Mutating a minibinder against a diguanylate cyclase

The target is a diguanylate cyclase from Acidobacteriota, or possibly one domain of it. The site is mostly loops with some strand, and mixes aromatic rings, prolines, arginines and exposed backbone.

Target sequence: MVASEITEIELDRDKLLREVAELVGAGLDRSEKIQKIADTVRLFGNYRWVGIYDVDEHQISVIAWSGIGAPAYPRFRVTQGLSGEAVRTRRTVISNDVANDPRYLTAFGNTQSEIIVPIIAEPGGPVIGTIDVESDQTDAFGNDDRLVLEECASLLAQL

Starting binder, 83 residues: QLKEYSVEEMREVFSELLDEDELQEEDYEGYTEEQQQKLKALANEFMNWYANEGPKKSKEQRRNKAKQYKLAYQIYADYVEAQ

Computed backbone of the complex, before any changes:
């Protein structure tokens, strides 16, 4: 890979994060910011579907989504599924072959992989949300996706 | 196009794939007709997958798929009971 190709790839990620940071600081309602951030992550990350969820002591609930349609299960227990795993471990969960993952909540017919990133209010603090990204390709998510989405989660935590 | 399976047929398959403590009693009497249809549809969707795709899969893959549908069933049941 030549140096110019590497630079262009890095600029695309920087652009995504700048756009998200600008939305965080914008003069918009919180819910409008979150919806626009979901759209921005999907567009600039070239993802098939992005959901942003609120997390409290008992439930995980969708508050914005971008893609083909709304999630089939908009609310569920904080302990359930891949999302519950991310909340419990406080770490990003990647399932790169959801057809064989018993934790996957069957919601979309064509999903093959999913990454869920917890939004943590402060170091050592509670998980207050998640970013949920789905793809119709297996093995769609790697370390580059994780790092960008974790930075997005850090920005979302400021709302 | 989906074949409709009886509760007995469903029970036989779930009993084969899941351990006794993982089985869920299906009790439809406390639900409205619409709620019962949704719960039955979830199980029936799995049964059609099991008949059509299951033979191409390992026992562990079939078991994992059953757990996915059990999870969806549980979430819907929780939603209904919270109403």

Every structure and effect described here is computed by a model, and none is measured. The binder starts with its third helix against the site. Each design mutates the working design, meaning the best binder so far, and its mutations are dropped unless they improve on it.

The first design changes K to G at position 67 and Q to M at 68. Both original residues touch the target's P102, and Q68 hydrogen bonds to target backbone at V98 and D101. The pair is predicted to make the binder far less sticky. No reliable pose emerges, perhaps because methionine cannot replace those bonds and glycine loosens the helix.

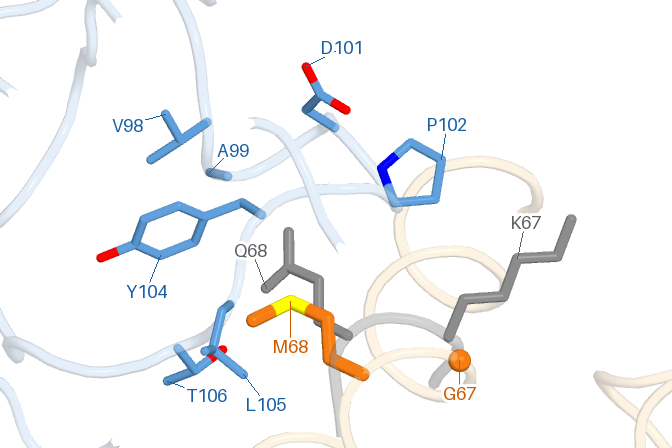
Q to M at 68 and K to G at 67, overlaid on the earlier pose, with old side chains gray, new ones orange and target residues, including V98, D101 and P102, blue. Throughout, dashed lines are the polar contacts of just the one model drawn; the text counts only contacts that most of the models share.

Next come L to F at position 23, a loop residue with no steady contact, and K to R at 67, beside the target's P102. In the model, this variant behaves much like the working design. F23 finds no partner, while R67 keeps the proline contact, as suits another long, positive side chain.

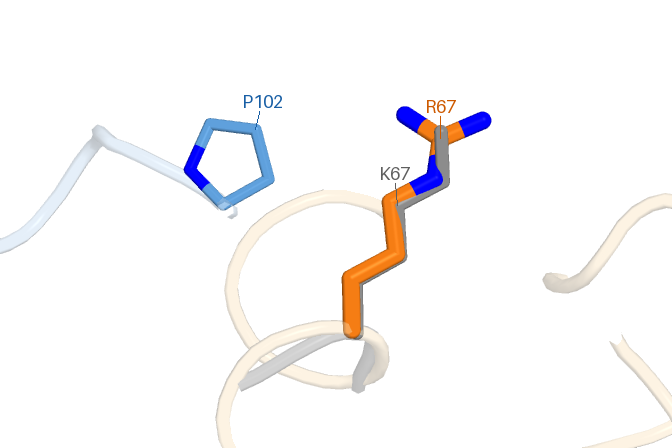
K to R at 67, with the target's P102.

Q to E at position 68 alters the backbone-bonding glutamine, and A to R at 72 replaces an alanine against the target's Y73. Together they sharply reduce predicted affinity. The binder cannot be placed confidently. Glutamate lacks the amide hydrogens that backbone carbonyls accept, and arginine may crowd the tyrosine.

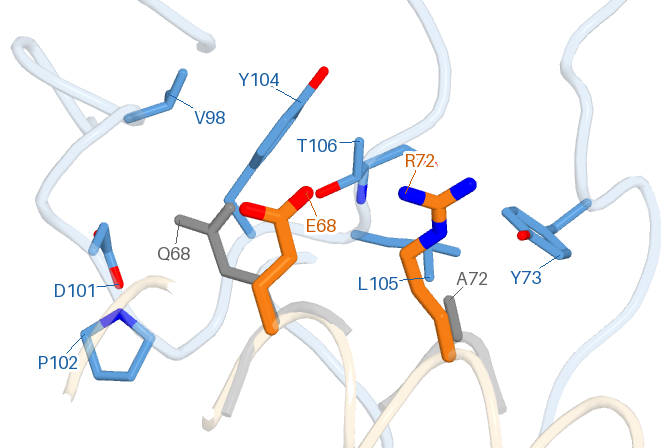
Q to E at 68 and A to R at 72, overlaid on the earlier pose near target Y73, V98 and D101.

Q to E at position 24, in a loop, and K to Q at 70, in helix 3, replace residues with no steady target contact. According to the model, binding increases, and both mutations are kept. Neither new residue gains a partner, so the contacts do not explain the improvement.

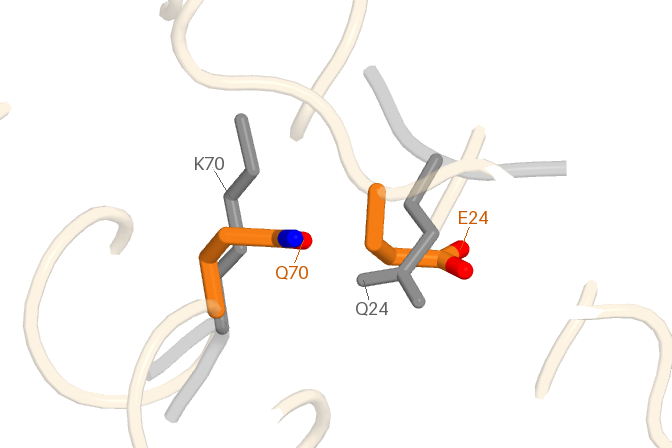
Q to E at 24 and K to Q at 70, with no target residue close enough to draw.

E to S at position 29, in the loop, and Q to M at 36, in helix 2, also change residues without steady partners. Predicted affinity comes out ahead, making this the working design. S29 hydrogen bonds to the target's R75, while M36 stays unengaged. The pose shifts: binder E24 and E26 form salt bridges with target R77, and E26 bonds to target Q80, though some helix 3 contacts go. Recruiting the acidic loop plausibly explains the gain, but neither mutation can be credited alone.

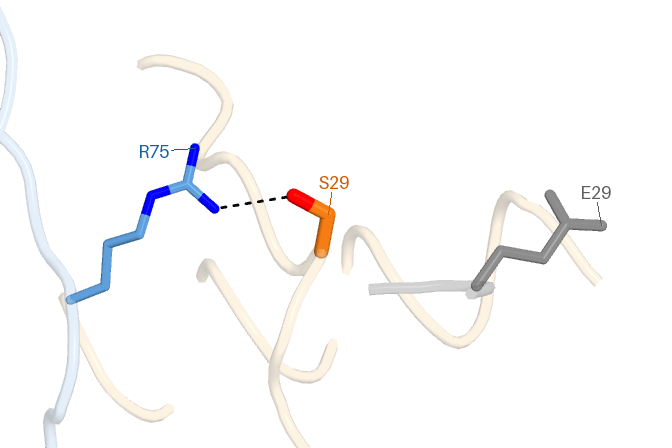
E to S at 29 beside target R75, with the old binder overlaid on the new pose.

The next design has Q to Y at position 68 and L to V at 71. Besides its earlier bonds, Q68 uses its own backbone to hold target T106, and L71 rests on target Y73, F76 and L105. This form is predicted to perform far worse than the working design. It has no dependable pose. Tyrosine may be too bulky for the glutamine's place, and valine too short for the leucine's.

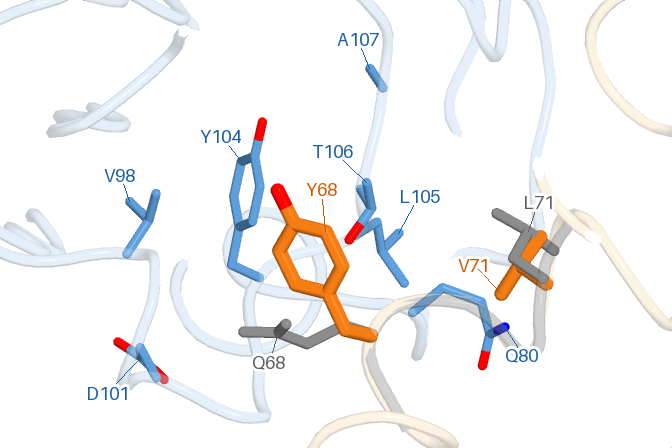
Q to Y at 68 and L to V at 71, overlaid on the earlier pose near target V98, D101, L105 and T106.

D to Y at position 27 replaces a salt bridge partner of target R75, and K to L at 67 revisits the contact with target P102. The modelled binder becomes much less sticky. L67 still touches the proline, but Y27 holds nothing steadily, and binder Q68 loses a bond to target T106. The missing charge pair is a likely contributor.

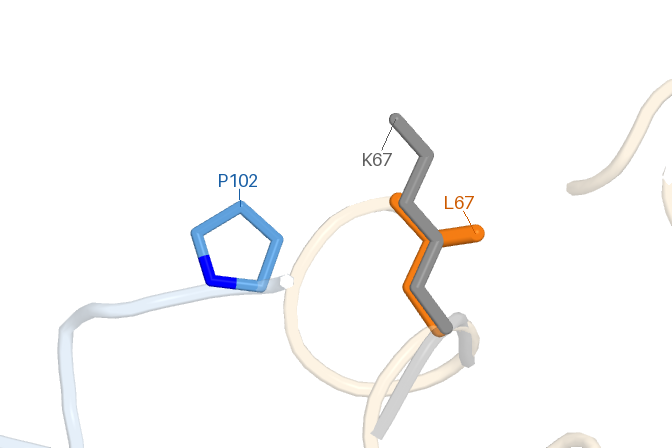
K to L at 67, with the target's P102.

Q to L at position 68 and A to P at 72 change the residues meeting the target's loop backbone and Y73, respectively. The variant behaves as a badly compromised binder in the prediction. No convincing pose is found, probably because leucine's side chain cannot hydrogen bond and proline disrupts helices.

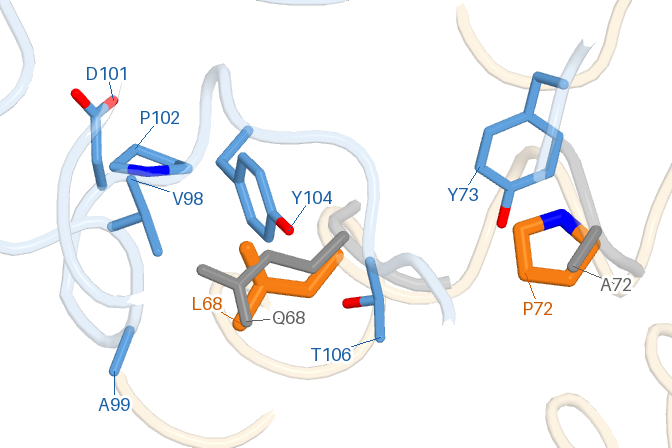
Q to L at 68 and A to P at 72, near target Y73, V98 and D101.

D to Q at position 27 comes with Y to D at 31. D27 pairs with target R75, while Y31 lies on target P74 and bonds to that arginine's backbone. The substitutions reduce predicted affinity. Both new residues disengage, and fresh contacts from helix 2 to target A70 and A72 apparently cannot compensate.

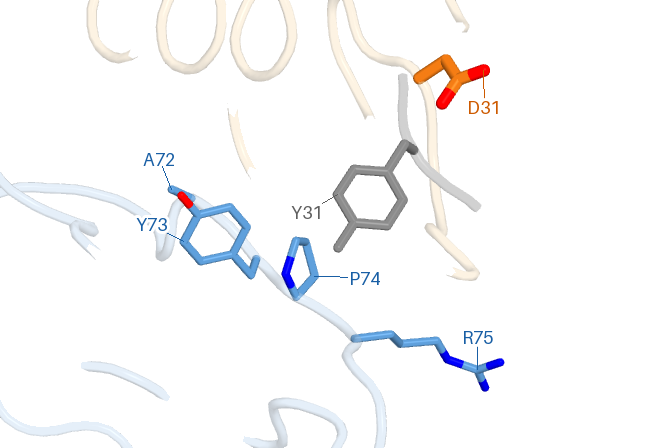
Y to D at 31, with target Y73, P74 and R75.

Y to L at position 31 changes the same tyrosine, alongside K to F at 38, where helix 2 meets target F108. According to the model, binding decreases greatly. F38 keeps its contact, L31 has none, and the pose shifts, breaking the salt bridges to target R77. This suggests that the tyrosine helps position the whole loop.

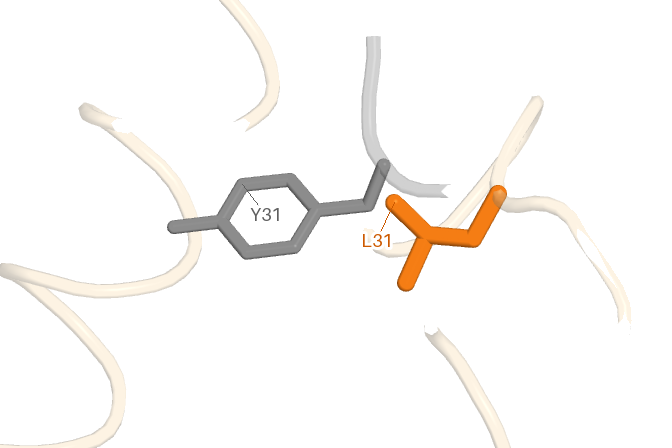
Y to L at 31, with the old binder overlaid on the new pose and no target residue close enough to draw.

L to H at position 71 alters the leucine on the target's hydrophobic patch, and I to A at 75 shortens a residue that only grazes target Y73. Computed affinity comes out far behind. H71 keeps the leucine's neighbours and bonds to target Q80, but A75 makes no steady contact and binder Q68 loses a bond to target T106. Burying a polar ring may cost more than its hydrogen bond repays.

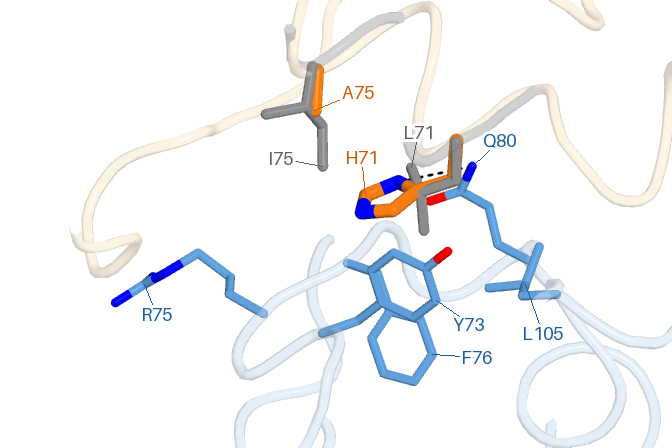
L to H at 71 and I to A at 75, with target Y73, F76, Q80 and L105.

E to Q at position 24 neutralizes a partner of target R77, and A to M at 72 enlarges the residue against target Y73. This form is expected to perform much worse than the working design. The salt bridge disappears. M72 reaches target T106 as well as Y73, while binder L42 loses that threonine, so crowding may add to the cost.

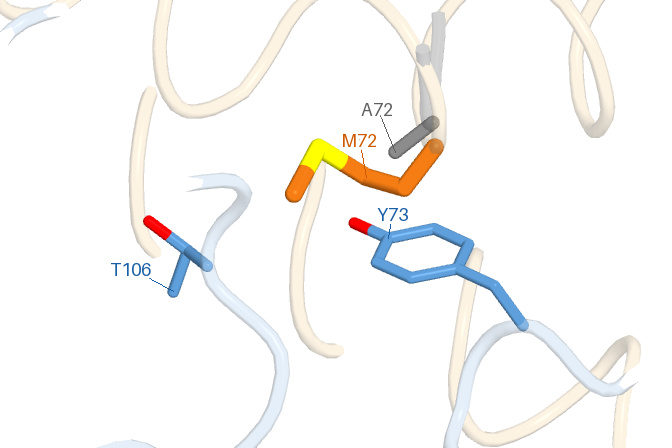
A to M at 72, with target Y73 and T106.

Q to M at position 35 changes a helix 2 residue lying on target P74, and A to I at 77 changes one in helix 3 with no steady contact. The pair renders the binder stickier in the model, and both join the working design. M35 stays on the proline and I77 remains unengaged. Binder E26, Q70 and I75 gain contacts with target R77, Q80 and Y73, respectively. Methionine may suit the nonpolar proline ring better, though its effect is not isolated.

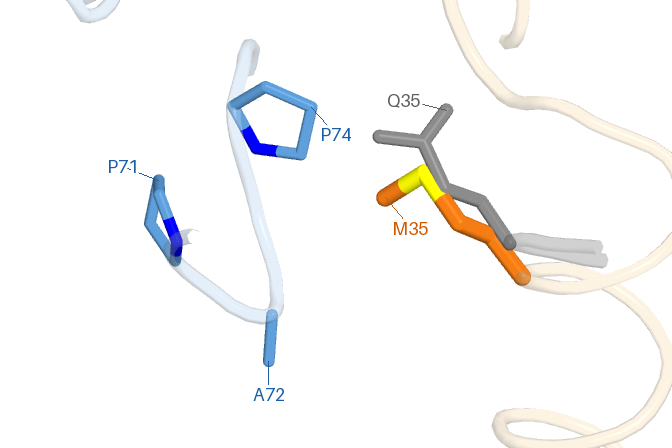
Q to M at 35, with target P71, A72 and P74.

Next are E to L at position 24 and Y to R at 31. E24 pairs with target R77, and Y31 now spreads over target Y73, P74 and R75. The variant is predicted to be a severely weakened binder. Its placement is uncertain, plausibly because it removes an acid and adds a positive charge near the target's arginines.

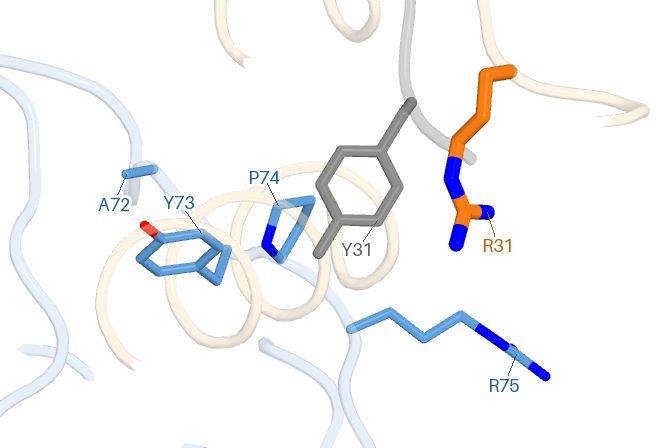
Y to R at 31, overlaid on the earlier pose near target Y73, P74 and R75.

D to L at position 27 and Y to E at 31 both replace partners of target R75. The substitutions strongly reduce computed affinity. L27 merely brushes target Q59, E31 finds no steady contact, and binder E26 loosens its hold on target R77. An acid at 31 seems unable to stand in for the lost ring and salt bridge.

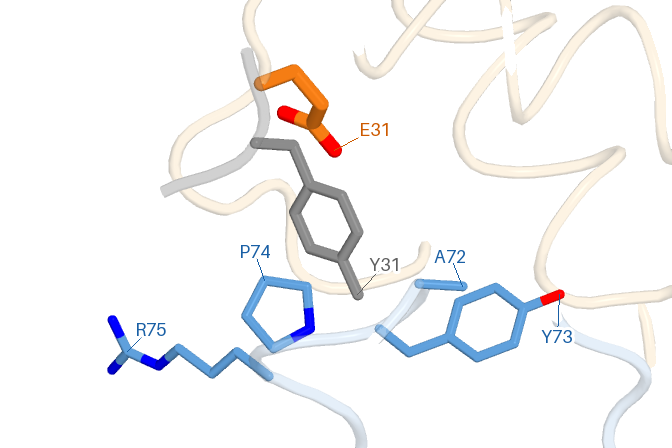
Y to E at 31, with target Y73, P74 and R75.

Y to S at position 31 and Y to A at 69 replace rings resting on target P74 and T106, respectively. Modelled binding decreases steeply. No trustworthy pose remains, presumably because such small side chains cannot cover the same surfaces.

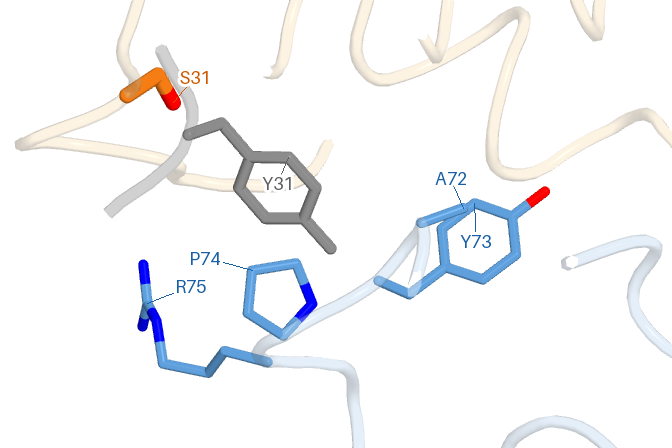
Y to S at 31, with target Y73, P74 and R75.

Y to N at position 69 revisits the contact with target T106, and L to F at 71 changes the leucine amid target Y73, F76, Q80 and L105. Predicted affinity falls far behind the working design. Both residues keep their partners, so direct contacts explain little. Binder E26 and Q70 lose hydrogen bonds although S29 regains a bond, hinting at a disturbed fit.

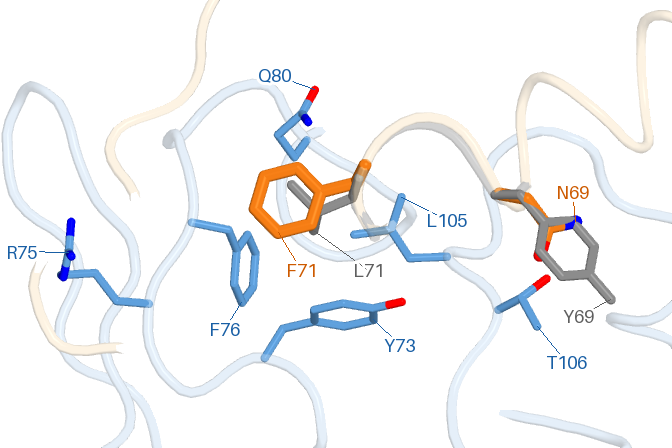
L to F at 71 and Y to N at 69, with target Y73, F76, L105 and T106.

The best design overall carries Q to E at 24, E to S at 29, Q to M at 35, Q to M at 36, K to Q at 70 and A to I at 77. It is predicted to bind far better than the start, with a confidently modelled interface.

Final sequence: QLKEYSVEEMREVFSELLDEDELEEEDYSGYTEEMMQKLKALANEFMNWYANEGPKKSKEQRRNKAKQYQLAYQIYIDYVEAQ

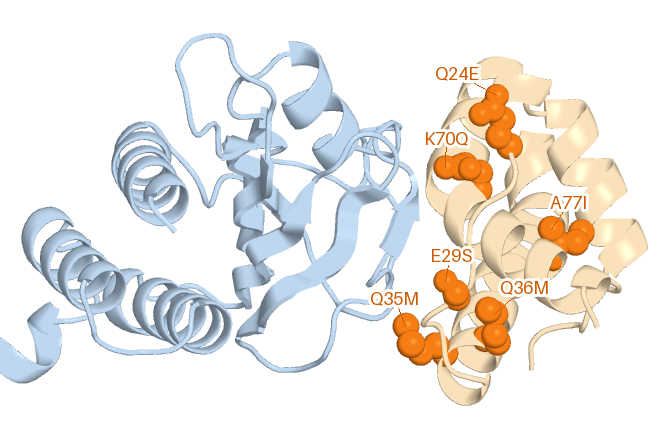
The final complex, with the target pale blue, the binder pale orange and side chains that differ from the start as orange spheres.

Because mutations come in pairs, preferences at single positions are inferences. On the binder's third helix, the predictions favor glutamine at 68 to bond with target backbone, tyrosine at 69, leucine at 71 for the hydrophobic patch, and a small alanine at 72. Position 67 appears to accept lysine or arginine. On helix 2, M35 covers target P74, while K38, L39 and L42 gather around target F108.

In the binder's loop, the predictions favor acids at 24, 26 and 27 facing target R77 and R75, and tyrosine at 31 for both packing and a backbone hydrogen bond. They argue against stripping those charges, replacing Y31 or Q68, changing the size or polarity of 71, or putting bulk or proline at 72.